# Fitting a helical minibinder to a TIGR04076 family protein

The starting design is an 87-residue minibinder that lays two helices across a loop-rich surface of its target, a bacterial TIGR04076 family protein.

Starting design: HEMTREELEEYLYWYEENLYDIRGFLRFVRDEKRQVRRQIREEGGEGGEQLRFRYRFLERNERFLERMKRKAERQIIILRIRLRRMQ

Target: MPAYSVVRIKVSELRGHCPFYKQGDTFLIKQQCLDPSQATPDQFCFHSLKDLYDAYMEVRRGPIGGMRTIGCMDHAKARFQLERMADEEGPGWN

In silico complex, binder last:
């Protein structure tokens, strides 16, 4: 069975009002795809997508347990922690 | 807590911009579903199981985007009404 990368993105801090996120909101990215079945908020802010994508690619390519923190484009009101999780196996979730 | 006019305007701006992007991503996911469906027909049974899992994954993402779209649409209506009442 093929193994695929897993990255967890967590809203680690909220310094101001955000219409989309709450502190503790979490996304899982599996094989470059969002897994909406696991603990996602009901809205995603696309204005920070480029920065999140760049950080995701760095973390995905790094070692398991590797981490990055970034802030959203709106004056870093939301801070995101990305962590490379253990790989997962199978075709069942690609 | 009562939101200020500035806060309402900021939320409206972000939801309107997000709705535009949600629509673009819905188009992308739907196009990708069509491509995967074609690949399932072309490859037959051997590779079909992985493609069917990908198709189901895309369906889950499409449903999520549709829920986001509906929420954004509702919030935009609510925010416009609240702003009108402050004028």
């Amino acid at each position: 069975m093929p193994a695929y990368s897993v990255v967890r993105i967590k809203v680690s801090e909220l310094r101001g009002h955000c219409p989309f996120y709450k502190q503790g909101d979490t996304f899982l990215i599996k094989q470059q795809c969002l897994d909406p079945s696991q603990a996602t908020p009901d809205q995603f802010c696309f204005h920070s997508l480029k920065d999140l994508y760049d950080a995701y690619m760095e973390v995905r390519r790094g070692p398991i347990g590797g981490m990055r923190t970034i802030g959203c484009m709106d004056h870093a009101k939301a801070r995101f922690q990305l962590e490379r999780m253990a790989d997962e196996e199978g075709p069942g979730w690609n | 807590h009562e939101m200020t006019r500035e806060e309402l305007e900021e939320y409206l701006y972000w939801y309107e911009e997000n709705l535009y992007d949600i629509r673009g991503f819905l188009r992308f996911v739907r196009d990708e579903k069509r491509q995967v469906r074609r690949q399932i027909r072309e490859e037959g049974g051997e590779g079909g199981e992985q493609l069917r899992f990908r198709y189901r994954f895309l369906e889950r993402n499409e449903r999520f985007l549709e829920r986001m779209k509906r929420k954004a649409e509702r919030q935009i209506i609510i925010l416009r009404i609240r702003l009108r009442r402050m004028q």

On the binder's first helix, Tyr11, Trp14 and Tyr15 gather around target Pro19, Asn18 hydrogen-bonds to the target backbone, and Ile22 and Phe25 lean on target Phe46. The second helix runs from target Pro91, past Cys33 and Leu34, to the target loop holding Asp42, Gln43 and Phe44. Every structure and every effect on binding described here is computed, not measured. Each variant is compared with the baseline, meaning the best design up to that point.

## The first helix and the loop around target Phe20

What happens when the binder takes Tyr15Trp together with Asn61Gly? The pair is predicted to diminish binding, so the baseline stands. Binder Tyr15 rests against target Pro19, Phe20 and Gln43 and hydrogen-bonds to the backbone of Pro19, while binder Asn61 bonds to the backbone of target Leu34. The variant cannot be placed reliably, so its contacts are unknown. Tryptophan lacks the tyrosine hydroxyl and glycine tends to loosen a helix, and either could matter.

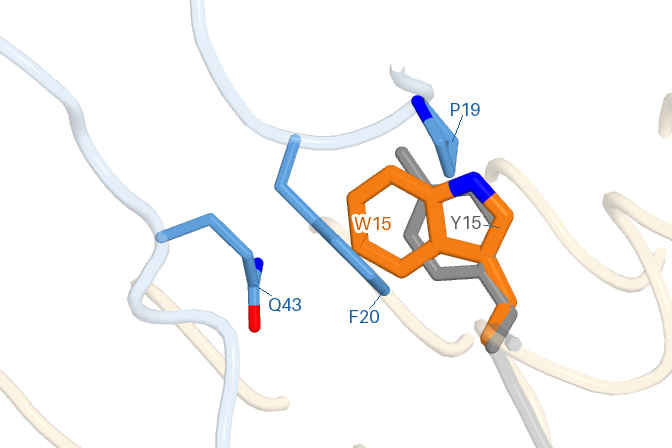
Tyr15Trp beside target Pro19, Phe20 and Gln43, with the old side chain gray, the new one orange and the target's residues blue. These views use one predicted model apiece and draw its polar contacts as dashes; the description keeps to bonds found in a majority of the models.

How does Tyr15Phe fare in the company of Ile22Tyr? Predicted binding diminishes, and neither substitution is kept. Phenylalanine preserves the ring at binder position 15 but cannot bond to the backbone of target Pro19. Binder Ile22 lies against target Phe46, where a tyrosine may be too bulky. With no dependable model of the complex, both explanations remain inferences.

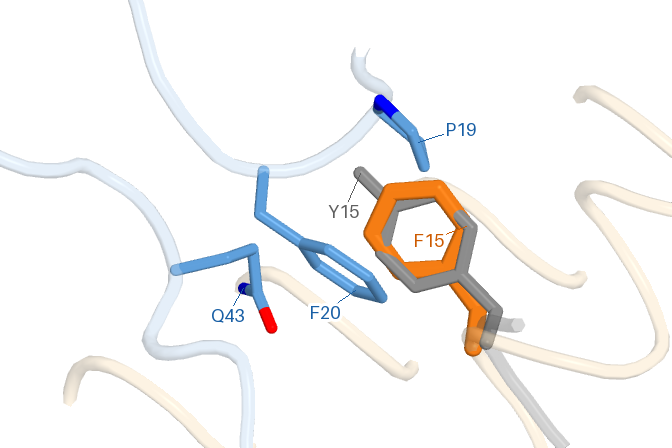
Tyr15Phe with target Pro19, Phe20 and Gln43.

What about Asn18His on the first helix and Phe64Ile on the second? This variant is predicted to diminish binding sharply and is set aside. Binder Asn18 hydrogen-bonds to target Gln43 and to the backbone of Phe44 and Phe46, and binder Phe64 covers target Leu34, Pro36 and Asp42. No clear binding arrangement emerges for the variant. Backbone bonds demand precise geometry, which a histidine ring may fail to supply, though the isoleucine could share the blame.

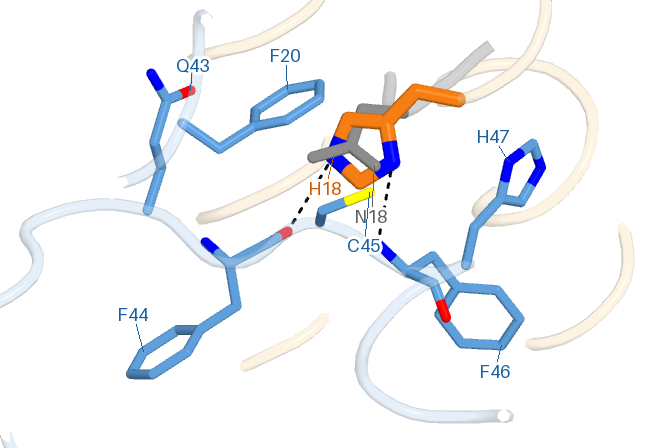
Asn18His among target Phe20, Gln43, Phe44, Cys45, Phe46 and His47.

## The second helix and the loop around target Gln43

Suppose the binder carries Gln50Met and Met68Asp: which way does it go? Modelled binding diminishes greatly, leaving the baseline as it is. Binder Gln50 touches target Pro91, and binder Met68 lies across target Gln43, Phe44 and Phe46. The variant's position is uncertain, but a short, charged aspartate would plausibly sit poorly among aromatic rings and backbone carbonyls. Its effect cannot be separated from that of the new methionine.

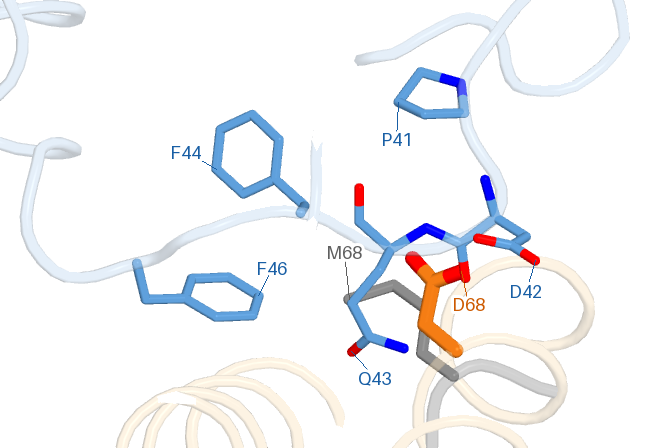
Met68Asp, laid onto the earlier design's pose, near target Asp42, Gln43, Phe44 and Phe46.

And Met68Gln on its own? It is predicted to boost binding, and this variant becomes the baseline. Binder Gln68 still lies across target Gln43, Phe44 and Phe46, with a hydrogen bond to Gln43, and now also bonds to the backbone of Asp42 and Phe44. Glutamine has about the reach of methionine but ends in an amide, so it probably fills the same space while satisfying the loop's polar groups. Elsewhere, binder Asp21 trades its contact with target Phe46 for a salt bridge to Lys50.

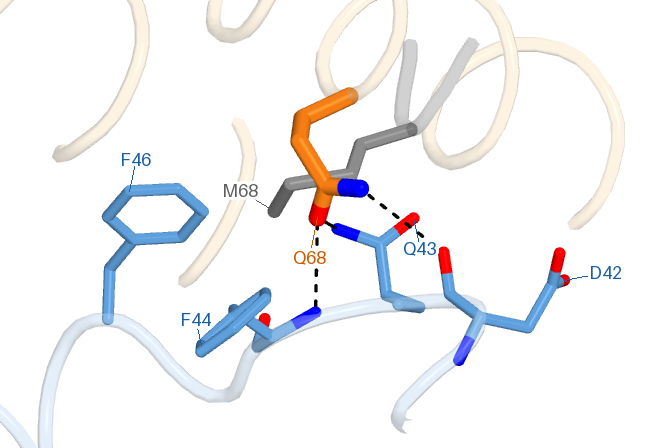
Met68Gln against target Asp42, Gln43, Phe44 and Phe46.

## The rim and the surface around target Leu34

Where do Glu10Gln and Asn61Phe take the design? Together they boost predicted binding, and both are carried forward. Binder Glu10 forms a salt bridge with target Lys77 but also sits near the like charge of Asp74, whereas Gln10 makes no lasting contact. Binder Asn61 only grazes target Leu34 in the baseline, and Phe61 settles against it. Relief of repulsion and better hydrophobic contact are both reasonable explanations, and this variant cannot distinguish them.

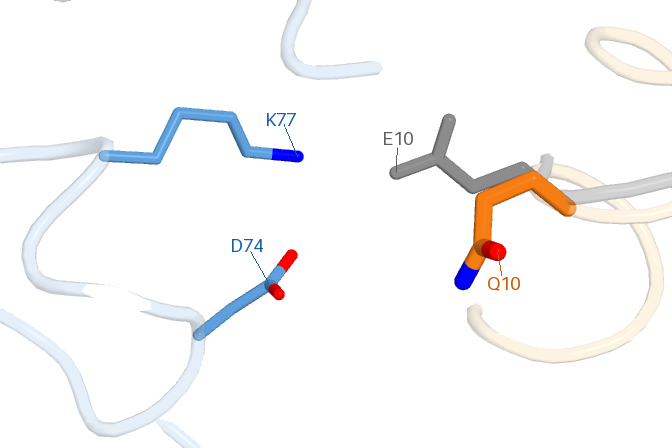
Glu10Gln near target Asp74 and Lys77.

What follows from combining Phe57Asn with Lys71Gly? Binding is expected to diminish, so the pair is dropped. Binder Phe57 spreads over target Tyr4, Lys30, Gln31 and Cys33, while asparagine merely brushes Gln31 and Trp93. Binder Lys71 holds target Asp42 through a salt bridge and a hydrogen bond to its backbone, and glycine gives up both. New contacts between binder Arg60 and target Trp93 apparently do not make up the difference.

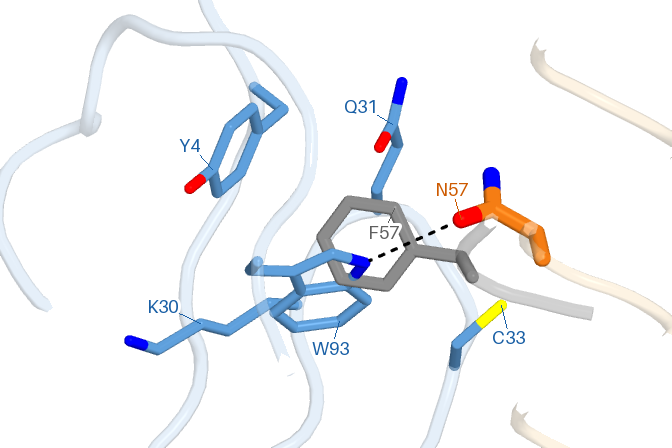
Phe57Asn with target Tyr4, Lys30, Gln31, Cys33 and Trp93.

What do the added hydroxyls of Phe25Tyr and Phe64Tyr do? They are predicted to diminish binding steeply and are not kept. Binder Phe25 touches target Phe46, and binder Phe64 now sits among target Leu34, Pro36, Phe44 and Phe46. The variant yields no trustworthy complex. One possibility is that lengthening an already large, rigid side chain crowds one of these sites.

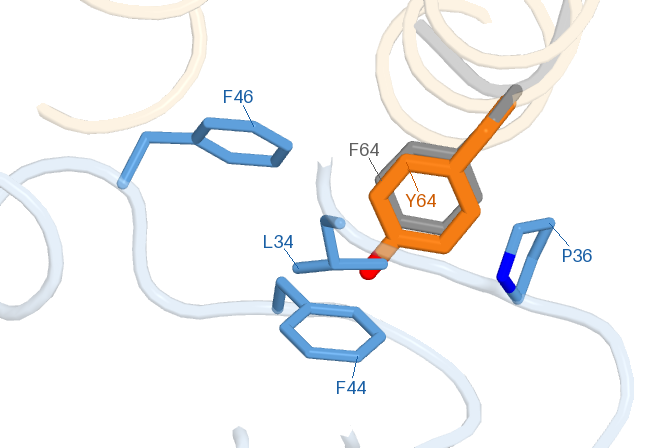
Phe64Tyr, laid onto the earlier design's pose, among target Leu34, Pro36, Phe44 and Phe46.

## The ends of the interface at target Pro91 and Asp42

How does the binder respond to Gln50Thr and Lys71His? Its computed binding diminishes greatly, and the baseline holds. Binder Gln50 at this stage touches target Pro91 and hydrogen-bonds to its backbone, but the shorter threonine only skims Asn94. Binder His71 stays against target Asp42 and meets Gln43, without lysine's salt bridge or backbone bond. The second helix thus loses polar attachments at both ends of its contact surface, and either loss may contribute.

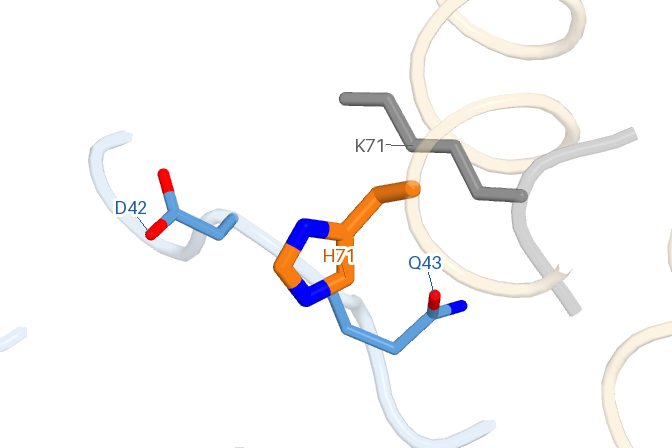
Lys71His beside target Asp42 and Gln43.

What comes of exchanging one hydrophobic side chain for another with Phe53Leu? The substitution is predicted to diminish binding, so phenylalanine stays. Binder Phe53 spans target Tyr4, Gln31, Pro91 and Gly92, whereas leucine reaches only Pro91. Binder Gln50 also stops resting on that proline. The broad, flat ring seems to bridge separate stretches of the target chain in a way leucine cannot.

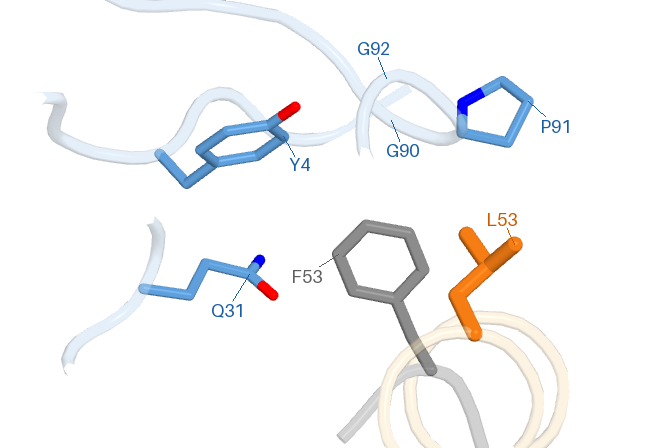
Phe53Leu with target Tyr4, Gln31, Gly90, Pro91 and Gly92.

## Polar contacts along both helices

Back on the first helix, what is the effect of Tyr11Glu? Predicted binding diminishes sharply, and the variant is discarded. Binder Tyr11 lies on target Pro19, and glutamate keeps that contact while adding a hydrogen bond to target His17. These local contacts do not explain the result. An aromatic ring may simply suit proline better, and more distant contacts also lapse, including that of binder Phe53 with target Tyr4.

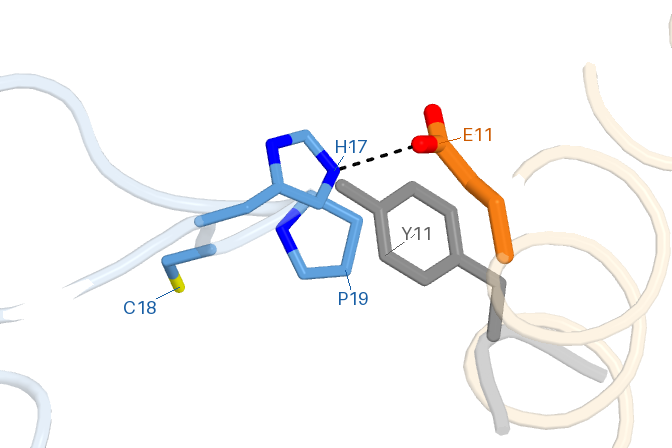
Tyr11Glu near target His17, Cys18 and Pro19.

What should we expect from Gln50Asn with Ala72Arg? This pair is predicted to diminish binding by a wide margin and is not adopted. In the baseline, binder Gln50 bonds to the backbone of target Pro91, and the backbone of binder Ala72 bonds to target Gln43. Asparagine shortens the first side chain, while arginine adds bulk and charge beside the target loop. Without a reliable placement, neither substitution can be singled out.

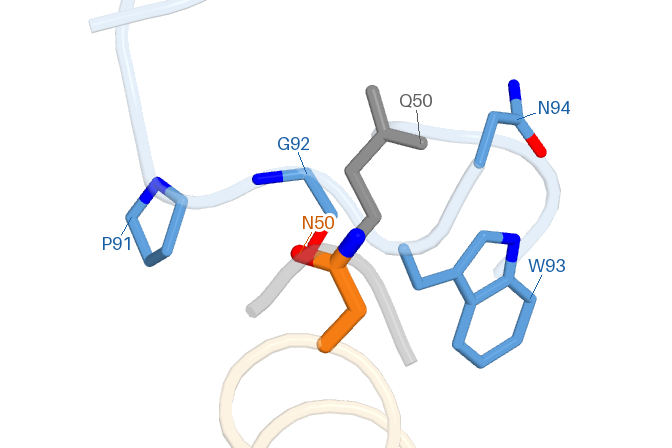
Gln50Asn beside target Pro91, Gly92, Trp93 and Asn94.

What if Asp21Asn removes a charge while keeping the shape? Modelled binding diminishes greatly, so aspartate remains. Binder Asp21 forms a salt bridge with Lys50 on a target helix, which a neutral amide cannot reproduce. The variant's own contacts are unresolved, but so conservative a substitution, made alone, suggests that the negative charge matters here.

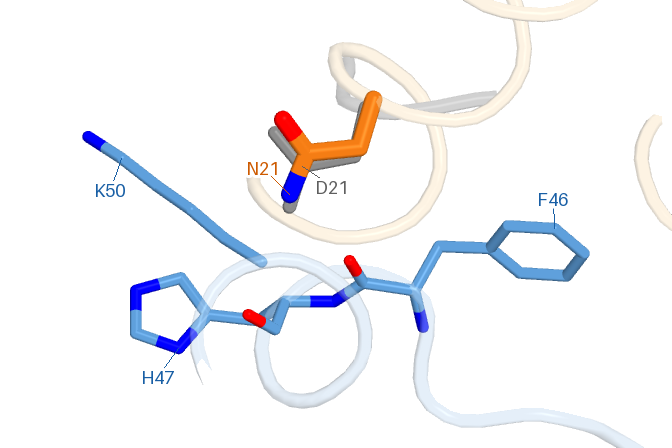
Asp21Asn with target Phe46, His47 and Lys50.

How does Lys71Leu do by itself? It is predicted to diminish binding strongly, and the baseline is unchanged. Binder Leu71 leans on target Gln43 and loses all of lysine's hold on Asp42. Binder Arg67 picks up a salt bridge to that aspartate without rescuing the variant. As with glycine and histidine, the likely problem is the loss of a long, positively charged side chain that engages both the acid and its backbone.

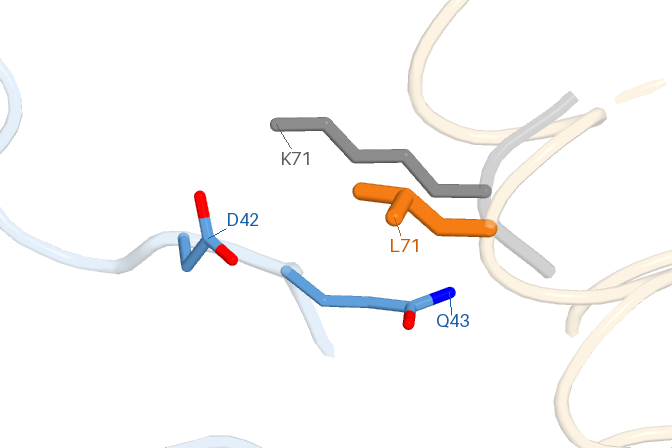
Lys71Leu next to target Asp42 and Gln43.

What happens when Asn18His is paired with Ala72Ser? A large drop in binding is predicted, and both are left behind. Binder Asn18 nestles among target Phe20, Cys45 and Phe46 and bonds to the backbone of Phe44 and Phe46. Binder Ala72 bonds to target Gln43 through its backbone, as serine could in principle. Neither variant containing His18 can be docked with confidence, which casts suspicion on histidine, although it is never tested alone.

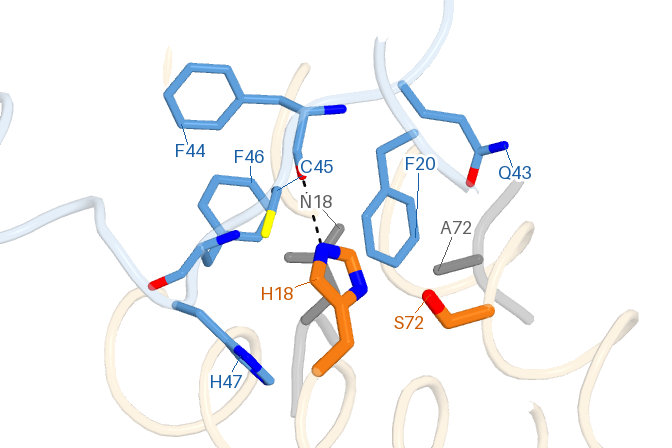
The Asn18His, Ala72Ser variant with target Phe20, Gln43, Phe44, Cys45, Phe46 and His47.

And how does Gln50Asn fare alongside Phe64Glu? The pair is predicted to boost binding greatly, giving a new baseline. Binder Asn50 gives up the backbone bond to target Pro91 but rests against both Pro91 and Trp93. Binder Glu64 keeps target Pro36 and Phe44 while leaving Leu34 and Phe46.

Those contacts hardly account for so large a gain, and the interface may be settling differently. Binder Tyr15 gains a hydrogen bond to target Gln43 as binder Gln68 and Ala72 lose theirs, and binder Asp21 gains one to target His47. Since Asn50 also appears in the poorly rated variant with Arg72, its partner substitution seems to matter, but neither change here is isolated.

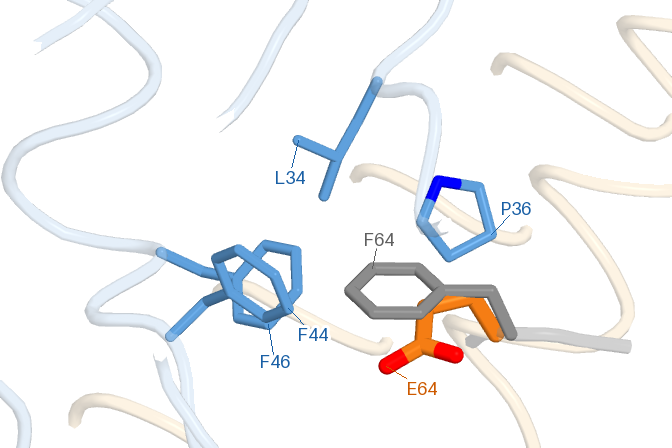
Phe64Glu among target Leu34, Pro36, Phe44 and Phe46.

## The whole interface

This last variant is the best design overall, with predicted binding far above that of the start. It carries Glu10Gln, Gln50Asn, Asn61Phe, Phe64Glu and Met68Gln.

Final design: HEMTREELEQYLYWYEENLYDIRGFLRFVRDEKRQVRRQIREEGGEGGENLRFRYRFLERFERELERQKRKAERQIIILRIRLRRMQ

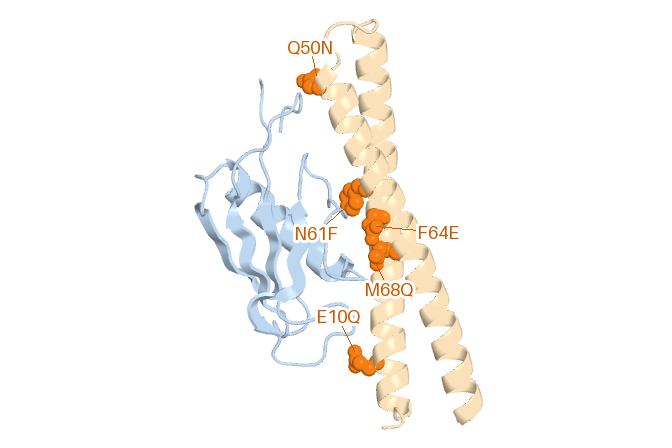
The final complex, with the target pale blue, the binder pale orange and the side chains that differ from the start as orange spheres.

So what does this target want? At the center, the predictions favor amides at binder positions 18 and 68 that bond to the target backbone between Asp42 and Phe46. They also favor complementary charges, with binder Asp21 facing target Lys50 and binder Lys71 facing target Asp42.

Around these, the favored binder is largely aromatic. Its Tyr11, Trp14 and Tyr15 cover target Pro19, its Phe25 meets target Phe46, and its Phe53, Phe57 and Phe61 run from target Pro91 to Leu34. Binder Gln10 with Phe61, and Asn50 with Glu64, are supported only as pairs.

The predictions argue most directly against removing the charge at binder position 21 or 71, or the ring at 11 or 53. On the weaker evidence of paired substitutions, they also discourage histidine at 18, aspartate at 68, tyrosines at 25 and 64, and replacing Tyr15 or Phe57.